# Swapping side chains on a nanobody against a B12-binding domain

The target is a B12-binding domain-containing protein from Methanonatronarchaeia, possibly a single domain of a longer chain.

Target sequence: MDVGEIEKAVSQHDKEGLVEKVEAALEEGIEPEKIISDGLSPGMEDVGDRYDEGECLLPDVMLSAEAVEDCMVLLRDEMEGSDGSRKVVLGTVEGDIHEIGRKIIGAVLLGGGFDVIDIGCGVPAVEFREKVIEFDADVVGASALMNTTVPEQKKVEDELSDLDVYTIYGGSPVDGEWVSEIGGDAYVSNHNHVEEEVRGFFD

The site spans several helices, including the target's stretches M62 to R76 and E130 to F135, along with neighboring loop and strand residues such as D115 to D118. The binder is a nanobody, numbered sequentially along its chain rather than by an antibody scheme.

Starting nanobody: QVQLQESGGGLVQPGGSLRLSCAASGSISSFLGVGWYRQPPGKQREWVATILRDGTLNYADSVKGRFAISRDNAKNTVYLQMNDLKPEDTAVYYCNAVRFFEDSWGQGTQVTVSS

The two are predicted to dock like this:
């Protein structure tokens, strides 16, 4: 099994083919870490980039992400020891129903081998806190896509201020000065920046 | 797709105990977390307790010290031992298993705490 075939299957949104190729790679003794780093991750990065360039649509990204999630289930069964310390909670703040950017970010992070918990949109700050506690999240991402919902990010940061969690904020009207002002840990502007920030935090 | 079935609910007096079970049709060890939520009459569903893949146990403040979550991976079953039950614990209890895209939910089991 060539791990490049796994990357290609992700890039081509081939859900059934991807799962079969990952199963075959596992049966051949290819390490789960290598399947992730050389197959799933570069495949999902390509999908995310092509979405940004208008070369695929959100349903295509979600097909690849769904397939990757199924593969991660298989890969976790083959991994020895715990890997639960790399948990990321993603949500869109209260009053905001935007989902697309969050789903792209989640898909790319999932491809990178992170445990992603997508808690949806319109999420009250207290629920961000509850999900962090429920899952022992290491990182929280809270997006706001409207000028009127940006202030909800401060409420999220305030609810998390006594917890040991790394807080990342983004969205088109959000900037680094705002994130610094509310006491957030990082401002992120796109899915590549988010992946780099999250990977850097865990490294 | 994993299906979840709760059991063990019923009527109990204040101070009593119940043990809820959540049987899964497939492996529960691959989910990020498996746990319990509850919906009290006329209220929104609220988190109760979750057992993470690595075995970490997390509880809502309202149930700490009274409830204990556990699992048996060989039986694909998660348990909620509920002790010192109070009228405020009256609710439909739901089992939930979490992955990125798939939140699997049971149909719920009624717990009623009444004298």

Nothing here has been made or tested, and all structures and binding effects are predictions. Each step makes a swap in the nanobody and compares the result with the reference, the best design up to that point.

## 1. D54S

D54, in CDR2, has no lasting contact with the target. The predicted effect of serine here is strongly negative. The variant has no reliable pose, which the contacts do not explain.

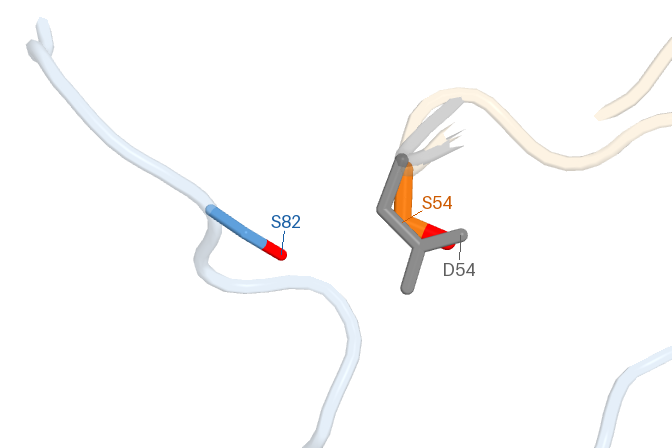
D54S overlaid on the reference pose near target S82, with the old side chain gray, the new one orange and target residues blue. Dashes in these pictures mark polar contacts in a single prediction; the text follows the consensus of the predictions, so the two can differ.

## 2. R99V

R99, in CDR3, lies against target E69 and forms a salt bridge with target D70. The valine variant is expected to be a much weaker binder. No dependable pose emerges, plausibly because a short, neutral side chain cannot pair with this acidic helix.

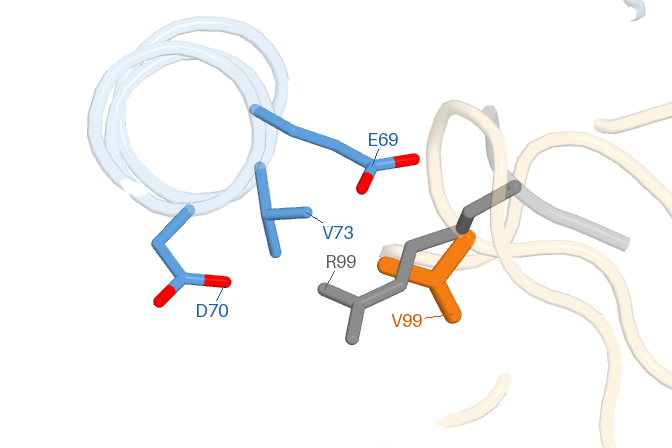
R99V overlaid on the reference pose, with target E69, D70 and V73.

## 3. L52Y

L52, in CDR2, rests on the ring of target F135. Tyrosine gives a far poorer predicted binder. Its placement on the target is uncertain, and the larger, rigid side chain may not fit where leucine does.

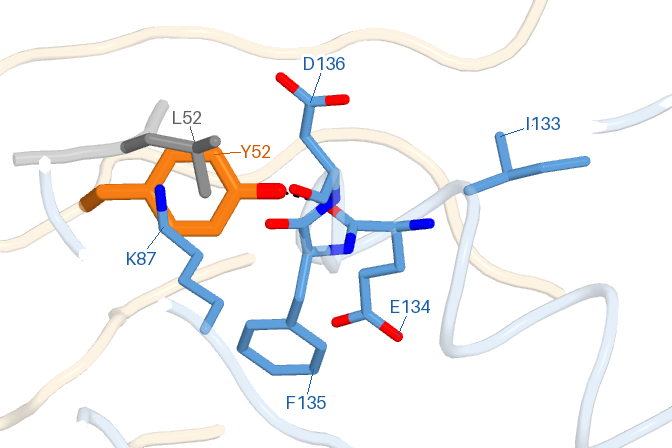
L52Y with target K87 and I133 to D136.

## 4. F100D

F100, in CDR3, nestles against the target's G106, L110, V116 and D118, while its backbone hydrogen-bonds to target E69. With aspartate, the predicted effect is large and negative. The model finds no convincing pose. Burying a carboxylate in a mostly nonpolar patch, close to other acids, is probably costly.

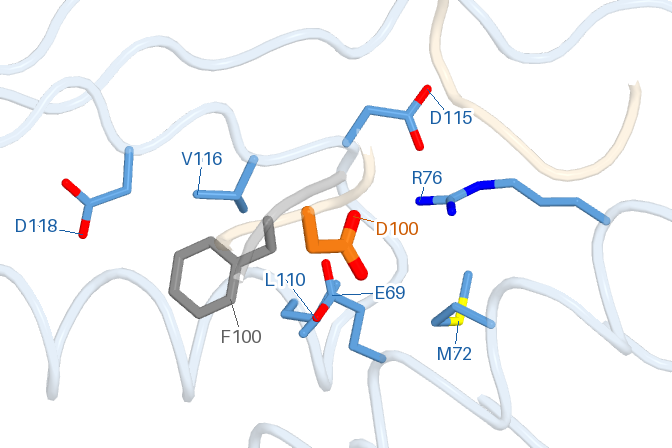
F100D overlaid on the reference pose, with target residues including E69, L110, V116 and D118.

## 5. L32I

L32, in CDR1, sits on the target strand at D115 and I117. The isoleucine variant is expected to be a stronger binder and becomes the reference. I32 keeps both partners and reaches target K87. Elsewhere, F100 picks up target A107, although R99 loses its salt bridge to target D70. Moving the branch closer to the backbone may fit the strand better while keeping the contact hydrophobic.

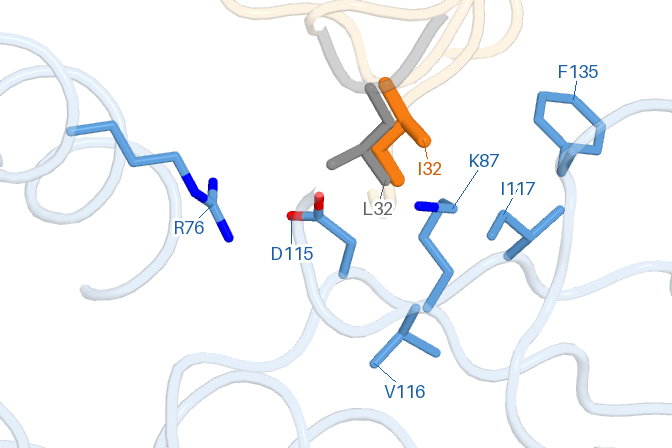
L32I with target residues including K87, D115, I117 and F135.

## 6. S30T

S30, in CDR1, touches target V73. Threonine makes this a much poorer predicted binder. The nanobody shifts, leaving T30 without a regular partner, and I32, W47 and R53 come away from target K87, E130 and R76, respectively. Why one added methyl group should do so much is unclear.

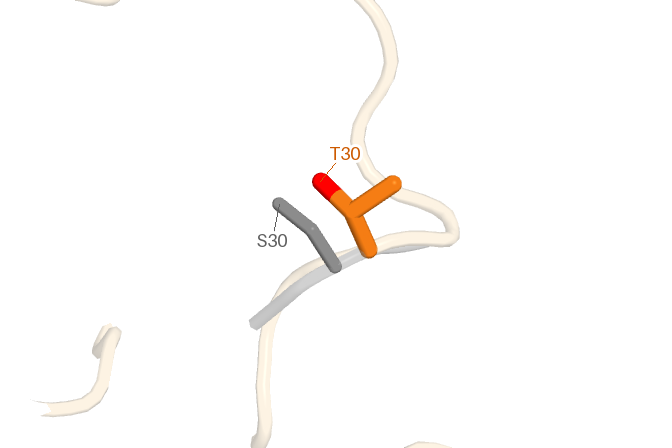
S30T, with the reference overlaid on the variant's pose and no target residue near enough to draw.

## 7. T50N

T50, in CDR2, leans on target E134 and hydrogen-bonds to it. The predicted effect of asparagine is negative. N50 still touches that glutamate but bonds to its backbone. W47 also leaves target E130, and N58 loses its hydrogen bond to the backbone of target I133. The amide may engage the glutamate less well and unsettle its neighbors.

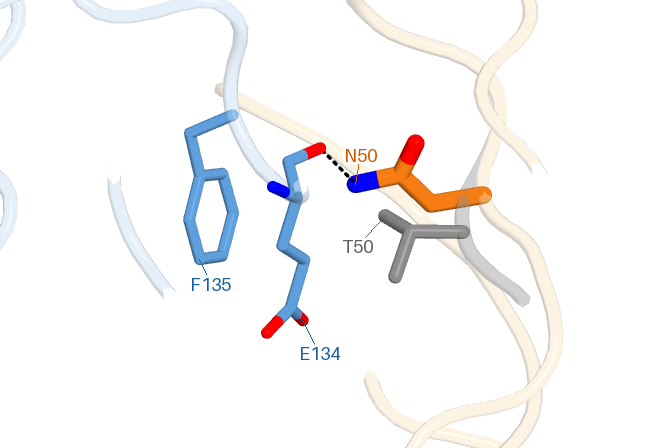
T50N with target E134 and F135.

## 8. F100K

In the current reference, F100 contacts the target's G106, A107, L110 and V116 and keeps its backbone bond to target E69. Lysine is expected to make a far weaker binder. No trustworthy pose is found. Since both charges fare badly here, the patch probably needs a nonpolar occupant.

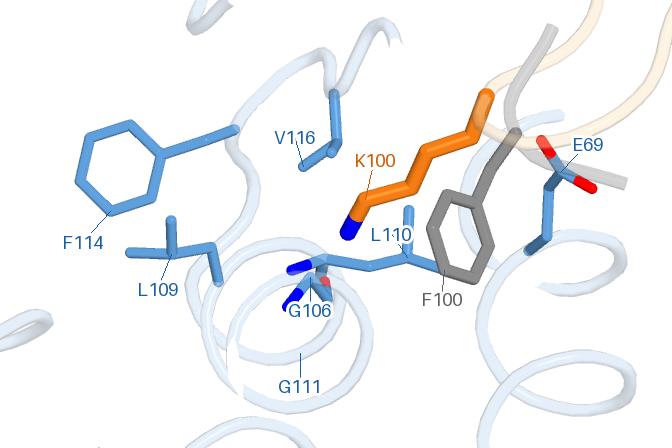
F100K overlaid on the reference pose, with target residues including E69, G106, L110 and V116.

## 9. G33D

G33, in CDR1, only grazes target F135. The aspartate variant is a far poorer predicted binder. It lacks a well-defined pose, perhaps because the swap adds both bulk and charge beside an aromatic ring.

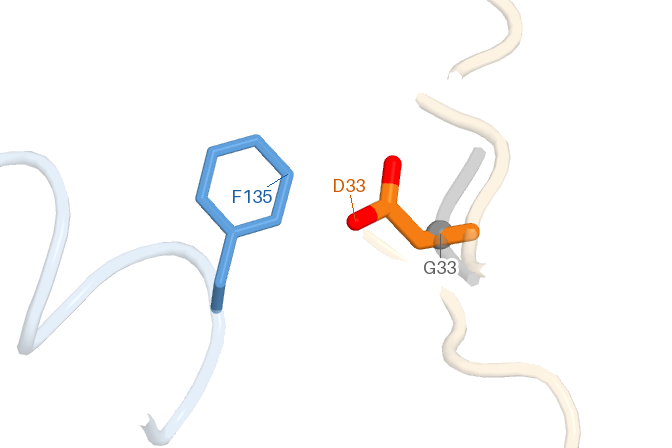
G33D with target F135.

## 10. F101V

F101, in CDR3, lies along a target helix at M62, A65, E66 and E69, with a backbone hydrogen bond to E69. For valine the predicted effect is positive, and the swap joins L32I in the reference.

V101 keeps the backbone bond and the packing on target A65 and E66. F100 now reaches target A65 too, and R99 regains its salt bridge to target D70, while I32 loses target K87. The smaller side chain touches less, but it may let the whole loop settle more comfortably.

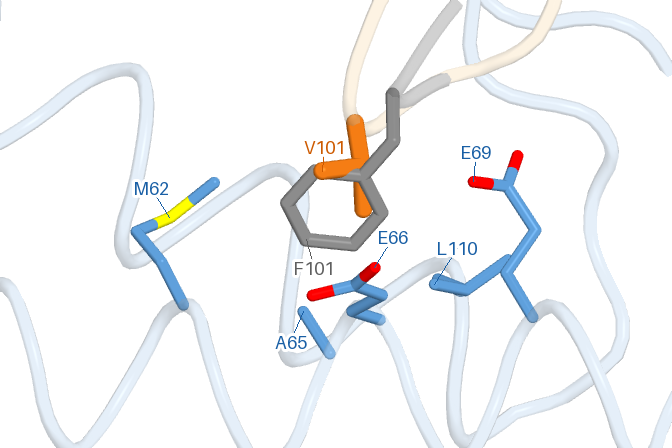
F101V with target M62, A65, E66, E69 and L110.

## 11. D54S

This swap is now made alongside L32I+F101V, where D54 still has no consistent target partner. The variant is expected to be a much weaker binder. S54 finds no partner either, and hydrogen bonds disappear between W47 and target E134 and between N58 and the backbone of target I133. The aspartate may help hold CDR2 in shape, which would fit step 1 as well.

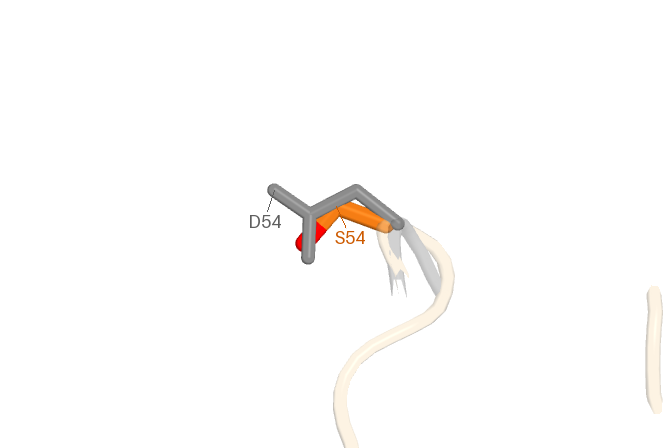
D54S, with the reference overlaid on the variant's pose and no target residue within drawing range.

## 12. S30I

The nanobody's S30 still rests on target V73. Isoleucine yields a better predicted binder, so the reference becomes S30I+L32I+F101V. I30 stays on that valine, although R53 stops packing on target R76 and V98 leaves target I117. A fully nonpolar side chain probably suits the valine better. Branching alone cannot be the reason, since threonine is also branched and fared badly on an earlier reference.

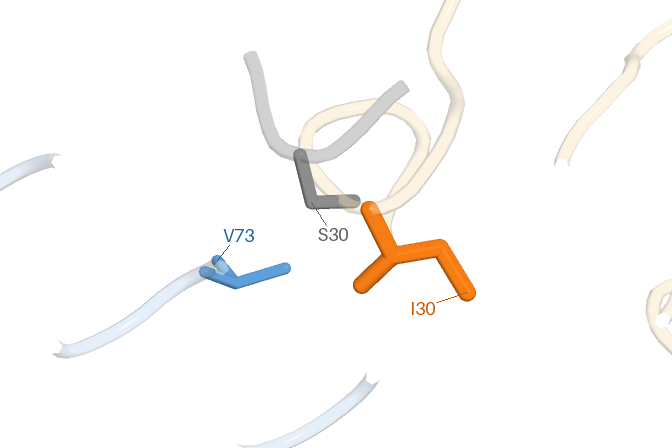
S30I with target V73.

## 13. S29T

S29, in CDR1, just brushes target V73. The predicted effect of threonine is about neutral, and the reference stays. T29 makes no persistent contact, suggesting that this position lies at the margin of the interface.

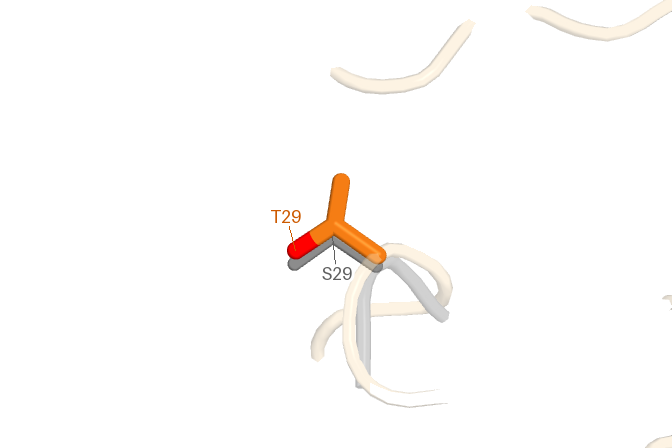
S29T, with no target residue close enough to show.

## 14. R99K

R99 now lies against target E69 and forms salt bridges with both E69 and D70. The lysine variant is a much poorer predicted binder. The pose moves, K99 has no stable partner, and F100 loses target K103. Together with the valine result, this suggests that the position needs arginine's reach and broad guanidinium group as well as its charge.

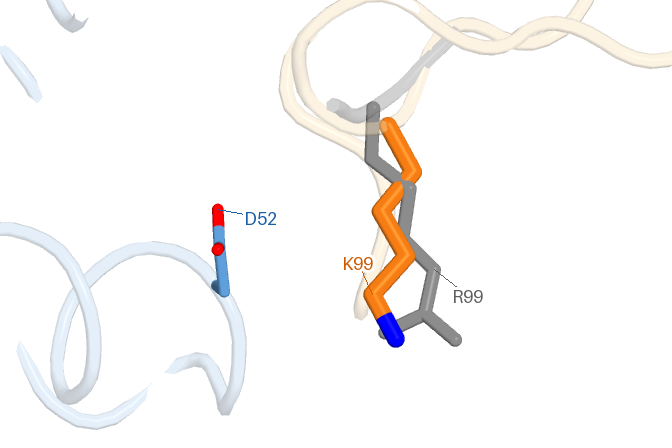
R99K, with the reference overlaid on the variant's pose and target D52 drawn.

## 15. G33W

The nanobody's G33 remains in glancing contact with target F135. Tryptophan has a strongly negative predicted effect. The complex cannot be modelled with confidence, probably because there is too little room for an indole ring.

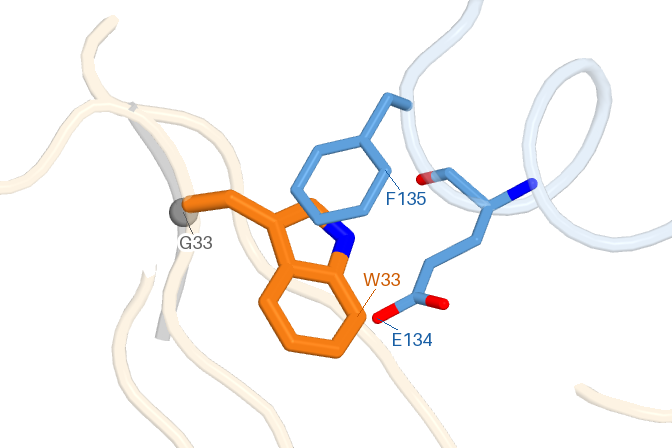
G33W overlaid on the reference pose, with target E134 and F135.

## 16. T50R

T50 still touches and hydrogen-bonds to target E134. With arginine, the nanobody is expected to be about as strong a binder, and the swap is not kept. R50 forms a salt bridge with that glutamate and lies against both it and target F135. Threonine and arginine may be comparable ways of engaging the carboxylate, whereas asparagine bonded to the backbone.

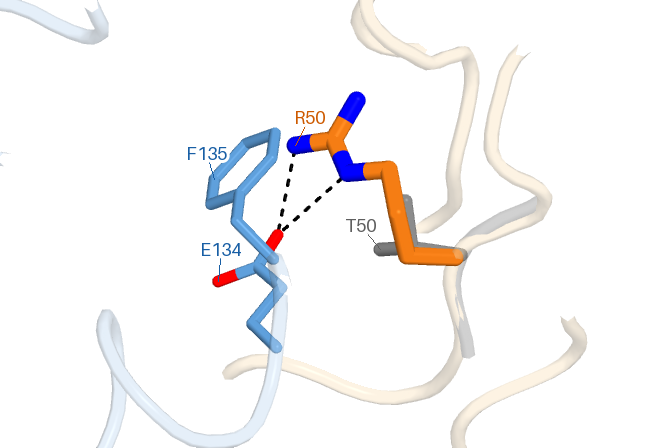
T50R with target E134 and F135.

## 17. G33L

Leucine replaces G33, which makes only faint contact with target F135. This variant is expected to be a weaker binder. L33 packs against target I117 and F135, and I32, L52 and V98 gain target F135, K87 and I117, respectively. However, V98 loses target F135, and N58 loses its bond to the backbone of target I133. Leucine seems less disruptive than aspartate or tryptophan, but any of these side chains may crowd its neighbors or strain a backbone suited to glycine.

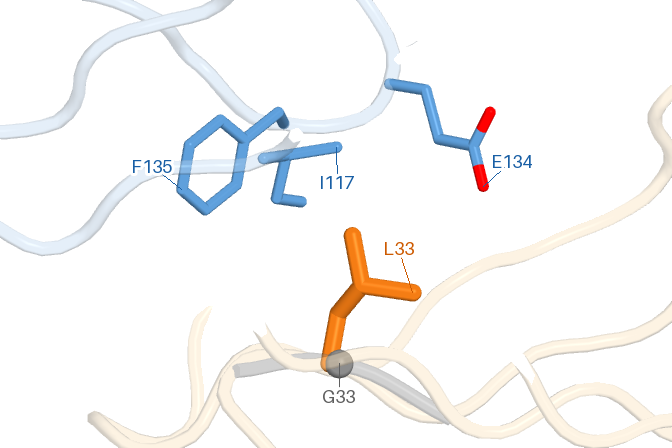
G33L with target I117, E134 and F135.

## 18. V98K

V98, in CDR3, sits against target F135. Lysine is neither a better nor a poorer predicted binder, so valine stays. K98 keeps that contact, adds target I117 and hydrogen-bonds to the backbone of target D118, while the nanobody's Y37 stops packing on target E134. The gains may be offset by that loss and by the cost of partly burying a charge.

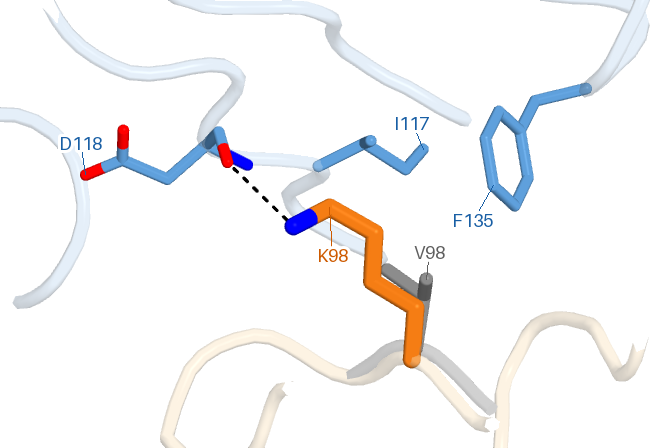
V98K with target I117, D118 and F135.

## What this target wants from a binder

The best design is S30I+L32I+F101V. It has a confidently modelled interface and is expected to be a much stronger binder than the starting nanobody.

Final nanobody: QVQLQESGGGLVQPGGSLRLSCAASGSISIFIGVGWYRQPPGKQREWVATILRDGTLNYADSVKGRFAISRDNAKNTVYLQMNDLKPEDTAVYYCNAVRFVEDSWGQGTQVTVSS

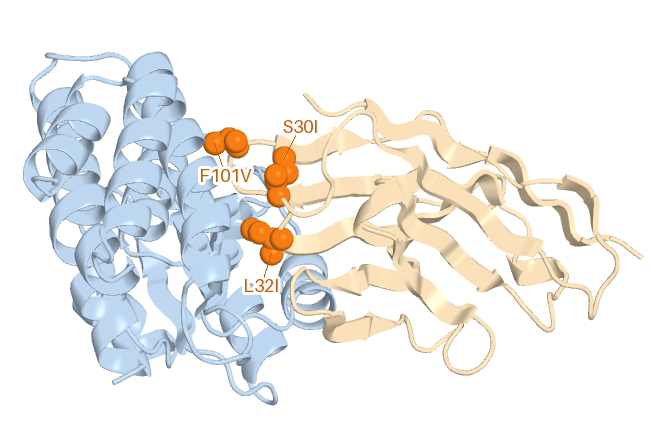
The final complex, with the target pale blue, the nanobody pale orange and the changed side chains as orange spheres.

In CDR3, the predictions favor arginine at 99, facing target E69 and D70, and phenylalanine at 100, in the patch around target G106, A107, L110 and V116. At 101 they prefer compact valine to phenylalanine against target A65 and E66. In CDR1 they favor isoleucine at both 30 and 32, on target V73 and on target D115 and I117, respectively.

Around target E134 and F135, they favor threonine or arginine at 50, leucine at 52, glycine at 33, and valine or lysine at 98. The nanobody's Y37, W47 and N58 also hold this helix, and R53 pairs with target D115, but these residues were never varied.

The predictions argue against a charge at 100, valine or lysine at 99, added bulk at 33 or 52, threonine at 30 and asparagine at 50. They also favor keeping the nanobody's D54, even though it has no lasting contact with the target.